# Mutating a nanobody against an Olsenella DUF7674 protein

The target is a DUF7674 family protein from Olsenella: MLLEVFRSKESELNEGLLGSFPEIKSEFESYVSWQDGMETGAFLTYGDVFRSHVERALTTGDSVFHERTADFIENLFLTGDDYATSVVYVGVLEGLKADCDNEKVRAFLKPVTRKQFEELVY

The starting nanobody, numbered sequentially along its chain, is: EVQLVESGGGLVQAGESLRLSCAASGSIFRILEMGWYRQPPGKQREGVAAIYIFDIILYAESVKGRFAISKANAKNTVYLQMNSLRPEDTAVYYCKVEVPHAGYWGQGTQVTVSS

The two are predicted to dock like this:
């Protein structure tokens, strides 16, 4: 049963992340254990846990993880939810643009996400 | 290394107003969220209102139309204007400031609304 409080959006994003990427669960749980658990801000969990896995997958050439990532974040942009899209934009895309080979990142992104990534000023 | 100072709580009658404020100081280079949460007696802490990056504002449904969140960027201060207060708004109200890598909570301020 979903409650009407706005903290449910952070919990929804965190639950969706773990549902789509169960392999990050151990690191996620360690990260949130000193904070608010599943209510921990999604900017933090997406930025400090999810993005680090995306970056490691780029280093190792894990194309399956990249494809799953591309689908997951494209679907978040397609929801049109301003909060969810800002979490992906700020938590994930900004860091990838700053810290990674941009051609490699652009290559695995889907169309809506790729447009957002290319429009980041760097 | 962010410090939060909350103020503005108290005891009021139903239908009256209160304004809470929370000033953040310390090493602040980017703010992802400034918001207000509350813990009613015997219940879990719940979100009330927040301003996120890009000025995205969210309210709990129970306060929409009655409460207004605002900020003063030059002072790193967030405000909660609480109008048309009800007994069920009685709670300890907490300020939260979220920056990259960390969230900070205020110590809480009591708001009591009598009928």

All structures and outcomes here are computed predictions, untested by experiment.

## Step 1: Arg30Phe + Leu32Phe + Tyr52Phe + Phe54Gln

Problem: How do these mutations in the nanobody's CDR1 and CDR2 binding loops fare?

Solution: They are predicted to be very harmful, leaving no reliable binding pose. Originally, Arg30 pairs with target Glu94, Leu32 touches target Phe43, Tyr52 hydrogen-bonds to target Glu10, and Phe54 lies against target Ser86, Tyr89 and Val90. No single mutation can be blamed, and the starting design stays.

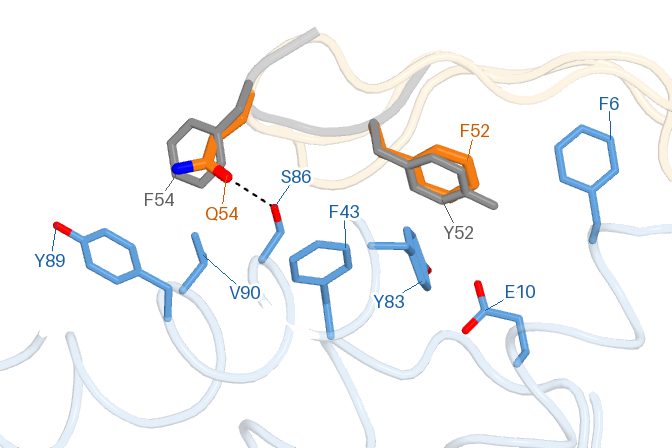
Tyr52Phe and Phe54Gln near target Glu10, Tyr83 and Tyr89, with old side chains gray, new ones orange and target residues blue. Here and below, any dashes link polar atoms that lie close in one sampled model; the discussion ignores those that don't recur across predictions.

## Step 2: Leu32Tyr

Problem: What does one new aromatic ring in CDR1 do?

Solution: It is predicted to be helpful and is kept. Leucine reaches only target Phe43, whereas tyrosine also reaches Leu44 and Val90, probably burying more of this hydrophobic patch.

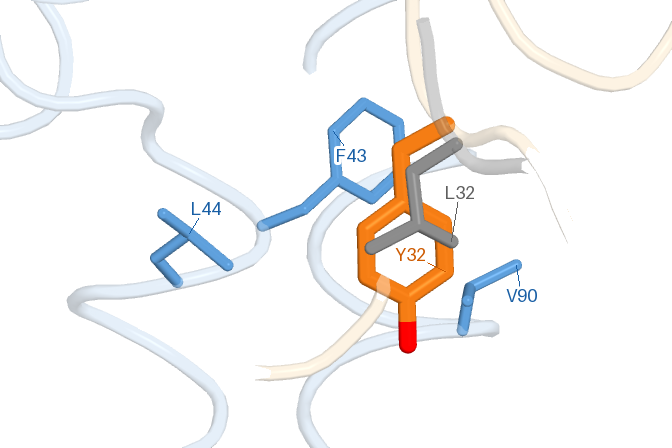
Leu32Tyr beside target Phe43, Leu44 and Val90.

## Step 3: Phe29Ser + Ile53Val + Ile56Leu + Ala102Phe

Problem: What happens when all three loops change?

Solution: The set is computed to be favorable and carries forward, with the credit unresolved. Position 29 makes no lasting contact, and Val53 retains target Phe43 and Val90. Leu56 adds target Tyr83 to Asp82, Phe102 reaches target Gln35, and the His101 backbone gains a hydrogen bond to target Tyr31.

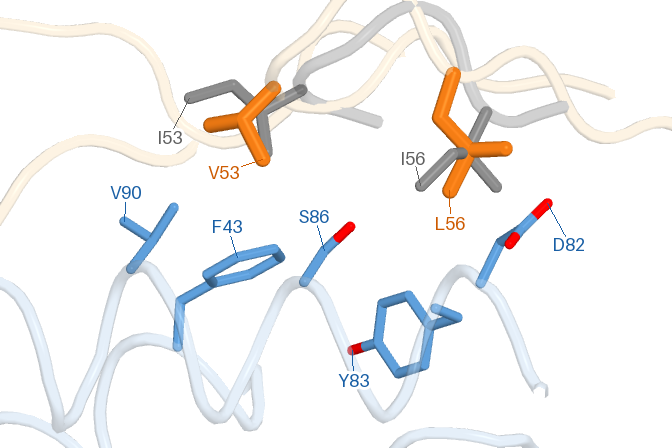
Ile53Val and Ile56Leu near target Phe43, Asp82, Tyr83 and Val90.

## Step 4: Gly103Leu

Problem: Does leucine suit this CDR3 position?

Solution: It is computed to be unfavorable and is dropped. Leucine rests on target Gln35 and Leu44, which glycine only grazes, but the His101 backbone bond and the Phe102 contact with target Gln35 disappear. The added bulk may displace the loop.

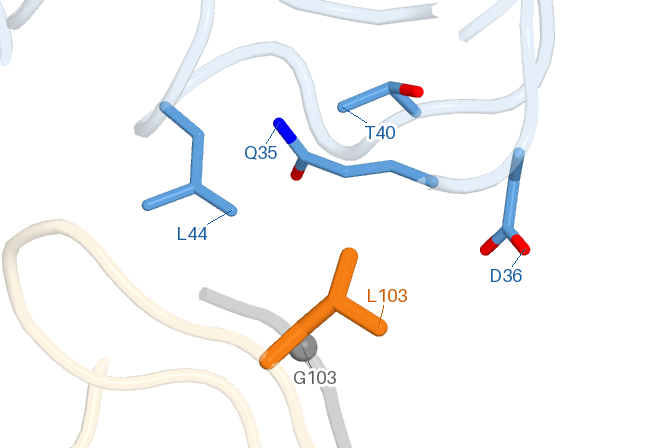
Gly103Leu beside target Gln35 and Leu44.

## Step 5: Tyr52Leu + Phe102Pro

Problem: What follows from replacing aromatics in CDR2 and CDR3?

Solution: The pair is predicted to be very harmful and is discarded. Tyr52 previously meets target Tyr83, and Phe102 target Gln35. With no dependable pose for the variant, their roles cannot be separated.

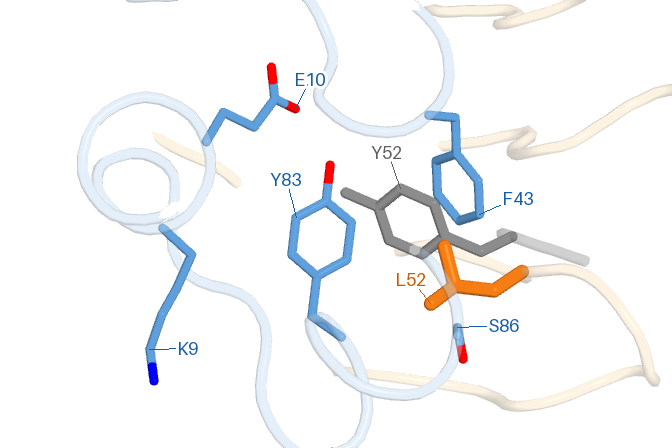
Tyr52Leu near target Lys9, Glu10 and Tyr83.

## Step 6: Tyr52Lys + Glu98Val + Pro100Trp + Gly103Ile

Problem: How does a positive charge in CDR2 combine with a greasier CDR3?

Solution: The combination is computed to be strongly unfavorable and is rejected. It replaces the ring against target Tyr83 and three residues near target Leu44, and no convincing complex emerges.

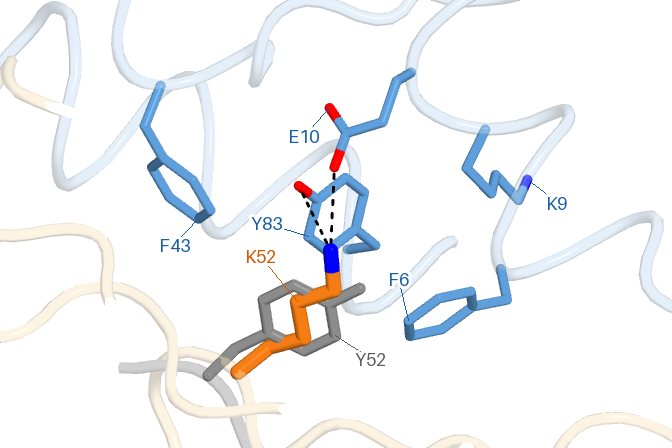
Tyr52Lys near target Lys9, Glu10 and Tyr83.

## Step 7: Ala50Asp + Tyr52Leu

Problem: What about adding an acid and removing a ring in CDR2?

Solution: This is predicted to be helpful and becomes the best design so far. Unlike alanine, Asp50 engages the target, forming a salt bridge with its Lys9, while Leu52 retains target Tyr83. The pose shifts: binder Glu33 also pairs with Lys9, and binder Tyr37 hydrogen-bonds to target Lys9 and Glu10.

This network plausibly outweighs the losses, which include the His101 backbone bond and the Leu56 contact with Tyr83. Tyr52Leu also appears in step 5, so its accompanying mutation matters.

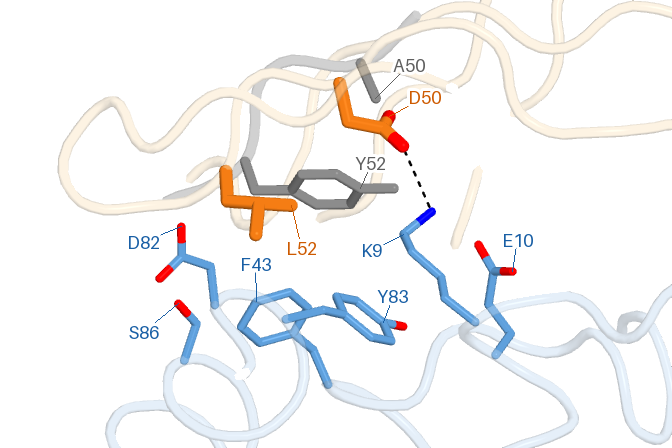
Ala50Asp and Tyr52Leu near target Lys9, Glu10 and Tyr83.

## Step 8: Lys96Ser

Problem: Can serine stand in at the base of CDR3?

Solution: The swap is predicted to be very harmful, so lysine stays. Lys96 forms a salt bridge with target Glu10, while short, neutral serine makes no stable contact. As the only mutation, it suggests this charge pair is important.

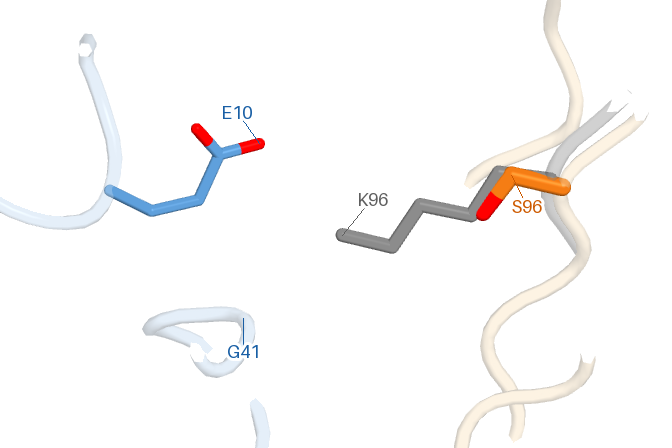
Lys96Ser near target Glu10 and Gly41.

## Step 9: Phe102Asp

Problem: What does trading this CDR3 ring for an acid do?

Solution: It is predicted to be harmless but no improvement, and is not kept. Phe102 now only brushes target Trp34, Gln35 and Leu44, so there is probably little to lose. Aspartate grazes Leu44, binder Tyr32 loses that residue, and binder Trp105 settles against target Asp36.

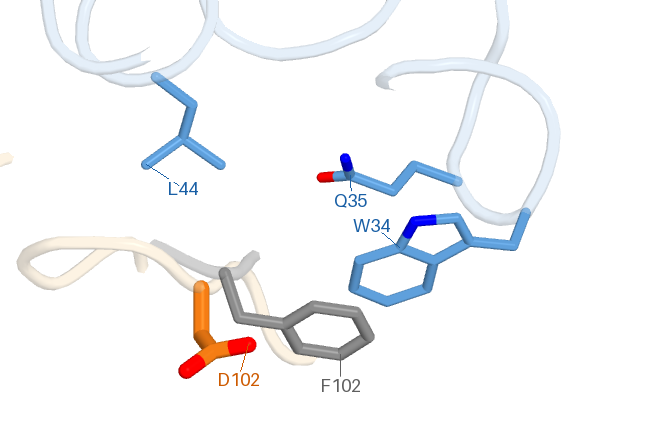
Phe102Asp near target Trp34, Gln35 and Leu44.

## Step 10: Tyr32Gly + Gly103Ser

Problem: What if CDR1 gains a glycine and CDR3 loses one?

Solution: The result is computed to be strongly unfavorable and is set aside. No reliable pose remains. Stripping Tyr32 from the target's hydrophobic patch is a likely cause, though Ser103 may contribute.

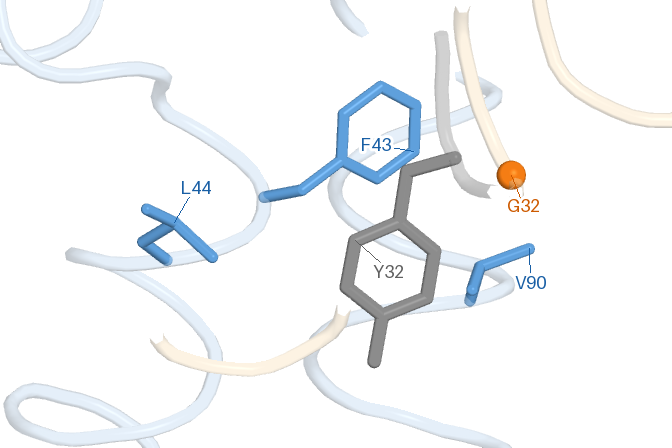
Tyr32Gly, overlaid on the earlier pose, near target Phe43, Leu44 and Val90.

## Step 11: Tyr32Leu + Asp50Pro + Leu52Pro + Glu98Lys

Problem: How do a reversion, two prolines and a charge reversal fare?

Solution: Predicted to be very harmful, they are dropped, and the binder cannot be placed confidently. The acid facing target Lys9 is gone, and residues covering target Phe43, Leu44 and Tyr83 all change. The prolines may also distort CDR2.

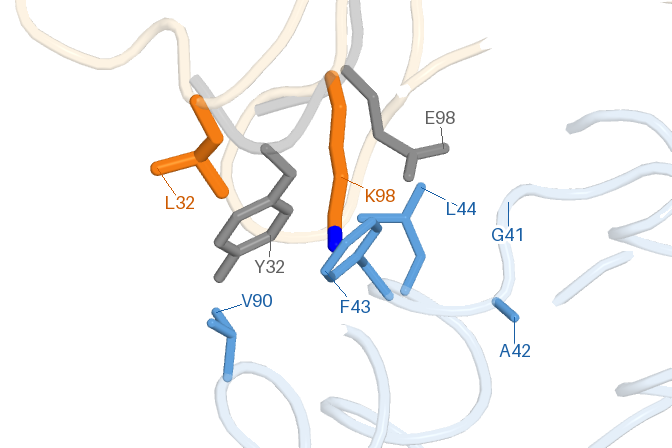
Glu98Lys and Tyr32Leu, overlaid on the earlier pose, near target Phe43 and Leu44.

## Step 12: Glu98Val + Phe102Tyr

Problem: What happens when CDR3 loses a charge and gains a hydroxyl?

Solution: The pair is predicted to be harmless, leaving the best design so far unchanged. Glu98 lies against target Gly41, Phe43 and Leu44, while valine keeps only Leu44. New packing may compensate: binder Tyr102, Glu33 and Trp105 meet target Gln35, Phe43 and Asp36, respectively.

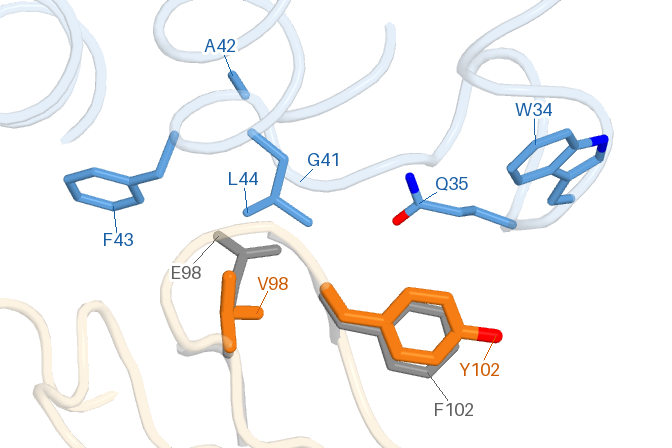
Glu98Val and Phe102Tyr near target Gln35, Phe43 and Leu44.

## Step 13: Tyr32Met + Leu58Tyr

Problem: Does it matter if CDR1 loses a tyrosine while CDR2 gains one?

Solution: The exchange is computed to be unfavorable and is not adopted. Met32 holds target Phe43 and Val90 but loses Leu44, while position 58 touches target Lys9 either way. Reduced coverage could contribute, but step 9 loses the same contact harmlessly, so contacts do not fully explain this.

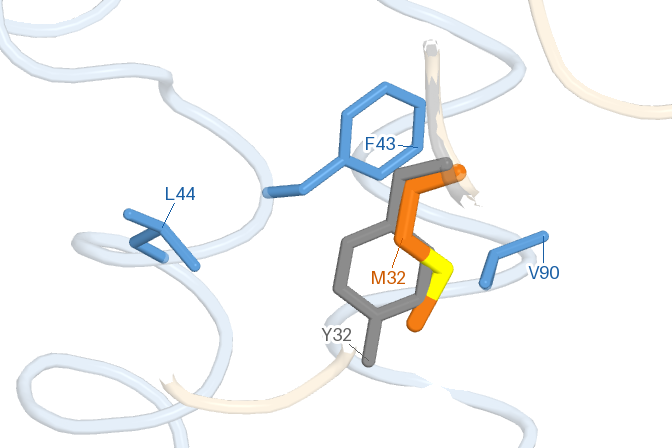
Tyr32Met beside target Phe43, Leu44 and Val90.

## Step 14: Tyr32Leu + Leu52Tyr + Val53Ile + Phe102Gly

Problem: What comes of restoring three starting residues and adding a CDR3 glycine?

Solution: This is predicted to be very harmful and is discarded, with no trustworthy pose. The restored residues contact target Phe43, Tyr83 and Val90 in the starting design, so they may fit the shifted arrangement poorly, or glycine may loosen CDR3.

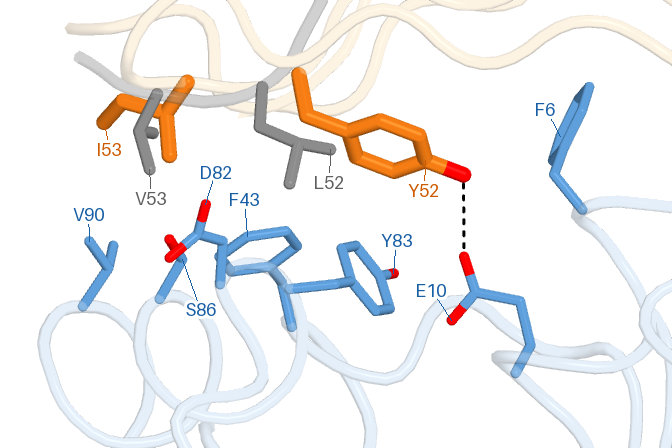
Leu52Tyr and Val53Ile near target Phe43, Tyr83 and Val90.

## Step 15: Glu33Asp + Leu52Phe + Leu56Ala + Glu98Lys

Problem: How does resizing three loop residues and reversing a charge play out?

Solution: It is computed to be strongly unfavorable and is rejected. Beforehand, these positions contact target Lys9, Tyr83, Asp82 and the Phe43 region, respectively. A shorter acid might miss Lys9, but the pose is too uncertain to tell.

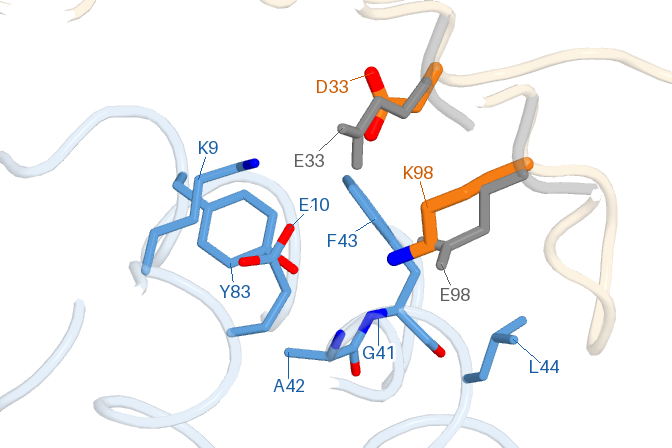
Glu98Lys and Glu33Asp, overlaid on the earlier pose, near target Lys9, Glu10 and Phe43.

## Step 16: Phe54Pro + Pro100Ile

Problem: What if proline enters CDR2 and leaves CDR3?

Solution: The pair is predicted to be very harmful and is dropped, yielding no credible complex. Phe54 rests on target Tyr89 and Val90, whereas Pro100 only skims target Leu44. That makes Phe54Pro the likelier cause, though it is not tested alone.

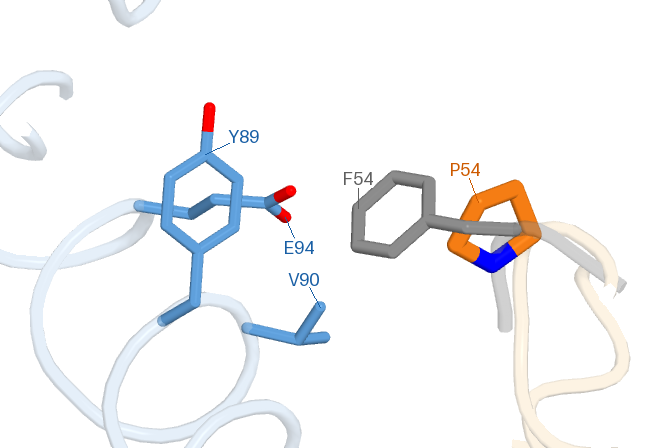
Phe54Pro, overlaid on the earlier pose, near target Tyr89 and Val90.

## Step 17: Tyr32Pro + Lys96Asn

Problem: Do proline in CDR1 and asparagine in CDR3 suit this target?

Solution: They are computed to be strongly unfavorable and are not kept. The binder loses both a ring on the target's hydrophobic patch and the charge paired with target Glu10, which probably explains why no clear pose emerges.

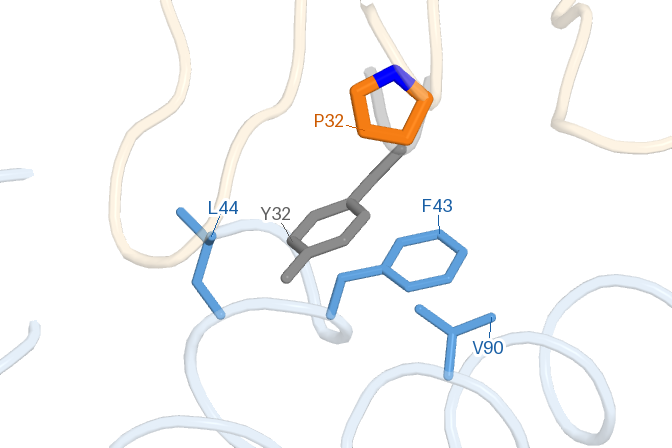
Tyr32Pro, overlaid on the earlier pose, near target Phe43, Leu44 and Val90.

## Step 18: Asp50Ile + Phe102Trp

Problem: What does more hydrophobic surface in CDR2 and CDR3 do?

Solution: It is predicted to be harmful, and neither mutation stays. Ile50 meets target Phe6, and Trp102 lies against target Trp34 and Gln35. However, target Lys9 loses its bonds to binder positions 33, 37 and 50, a cost the new packing apparently cannot repay.

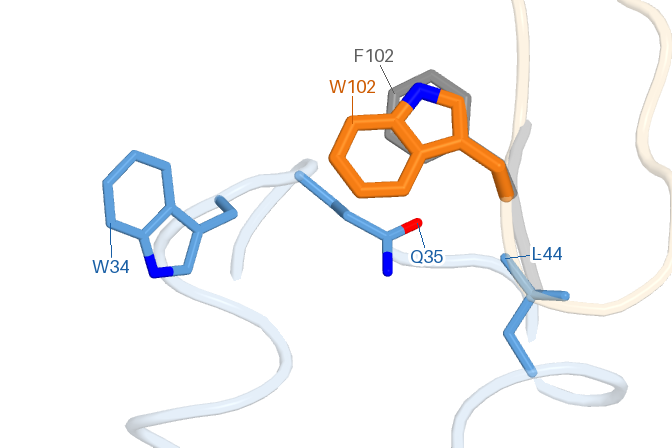
Phe102Trp near target Trp34, Gln35 and Leu44.

## What this target wants from a binder

The best design overall, computed to be far more favorable than the start and confidently posed, carries Phe29Ser + Leu32Tyr + Ala50Asp + Tyr52Leu + Ile53Val + Ile56Leu + Ala102Phe: EVQLVESGGGLVQAGESLRLSCAASGSISRIYEMGWYRQPPGKQREGVADILVFDLILYAESVKGRFAISKANAKNTVYLQMNSLRPEDTAVYYCKVEVPHFGYWGQGTQVTVSS

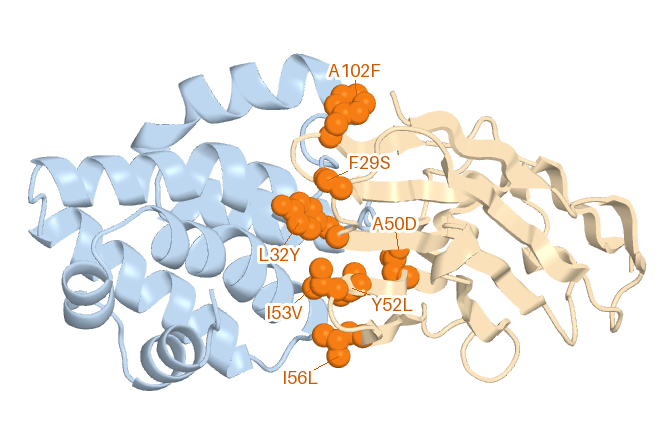
The final complex, with the target pale blue, the binder pale orange and mutated side chains as orange spheres.

The predictions favor covering the target's hydrophobic Phe43, Leu44, Tyr89 and Val90 with aromatics at binder positions 32 and 54 and a small aliphatic residue at 53. Leucines at 52 and 56 extend the packing to target Tyr83 and Asp82.

They also favor complementary polar groups: binder acids at 33 and 50 for target Lys9, binder Lys96 for target Glu10, and framework Tyr37 bonding to both. Binder Arg30, His101 and Trp105 add links to target Glu94, Asp48 and Asp36.

Binder position 102 appears tolerant, and 98 accepts valine alongside Tyr102. The predictions disfavor removing Lys96 or placing leucine at 103. Less certainly, because these mutations come in combinations, they disfavor replacing Tyr32 or Asp50, reversing the charge at 98, and introducing prolines into the binding loops.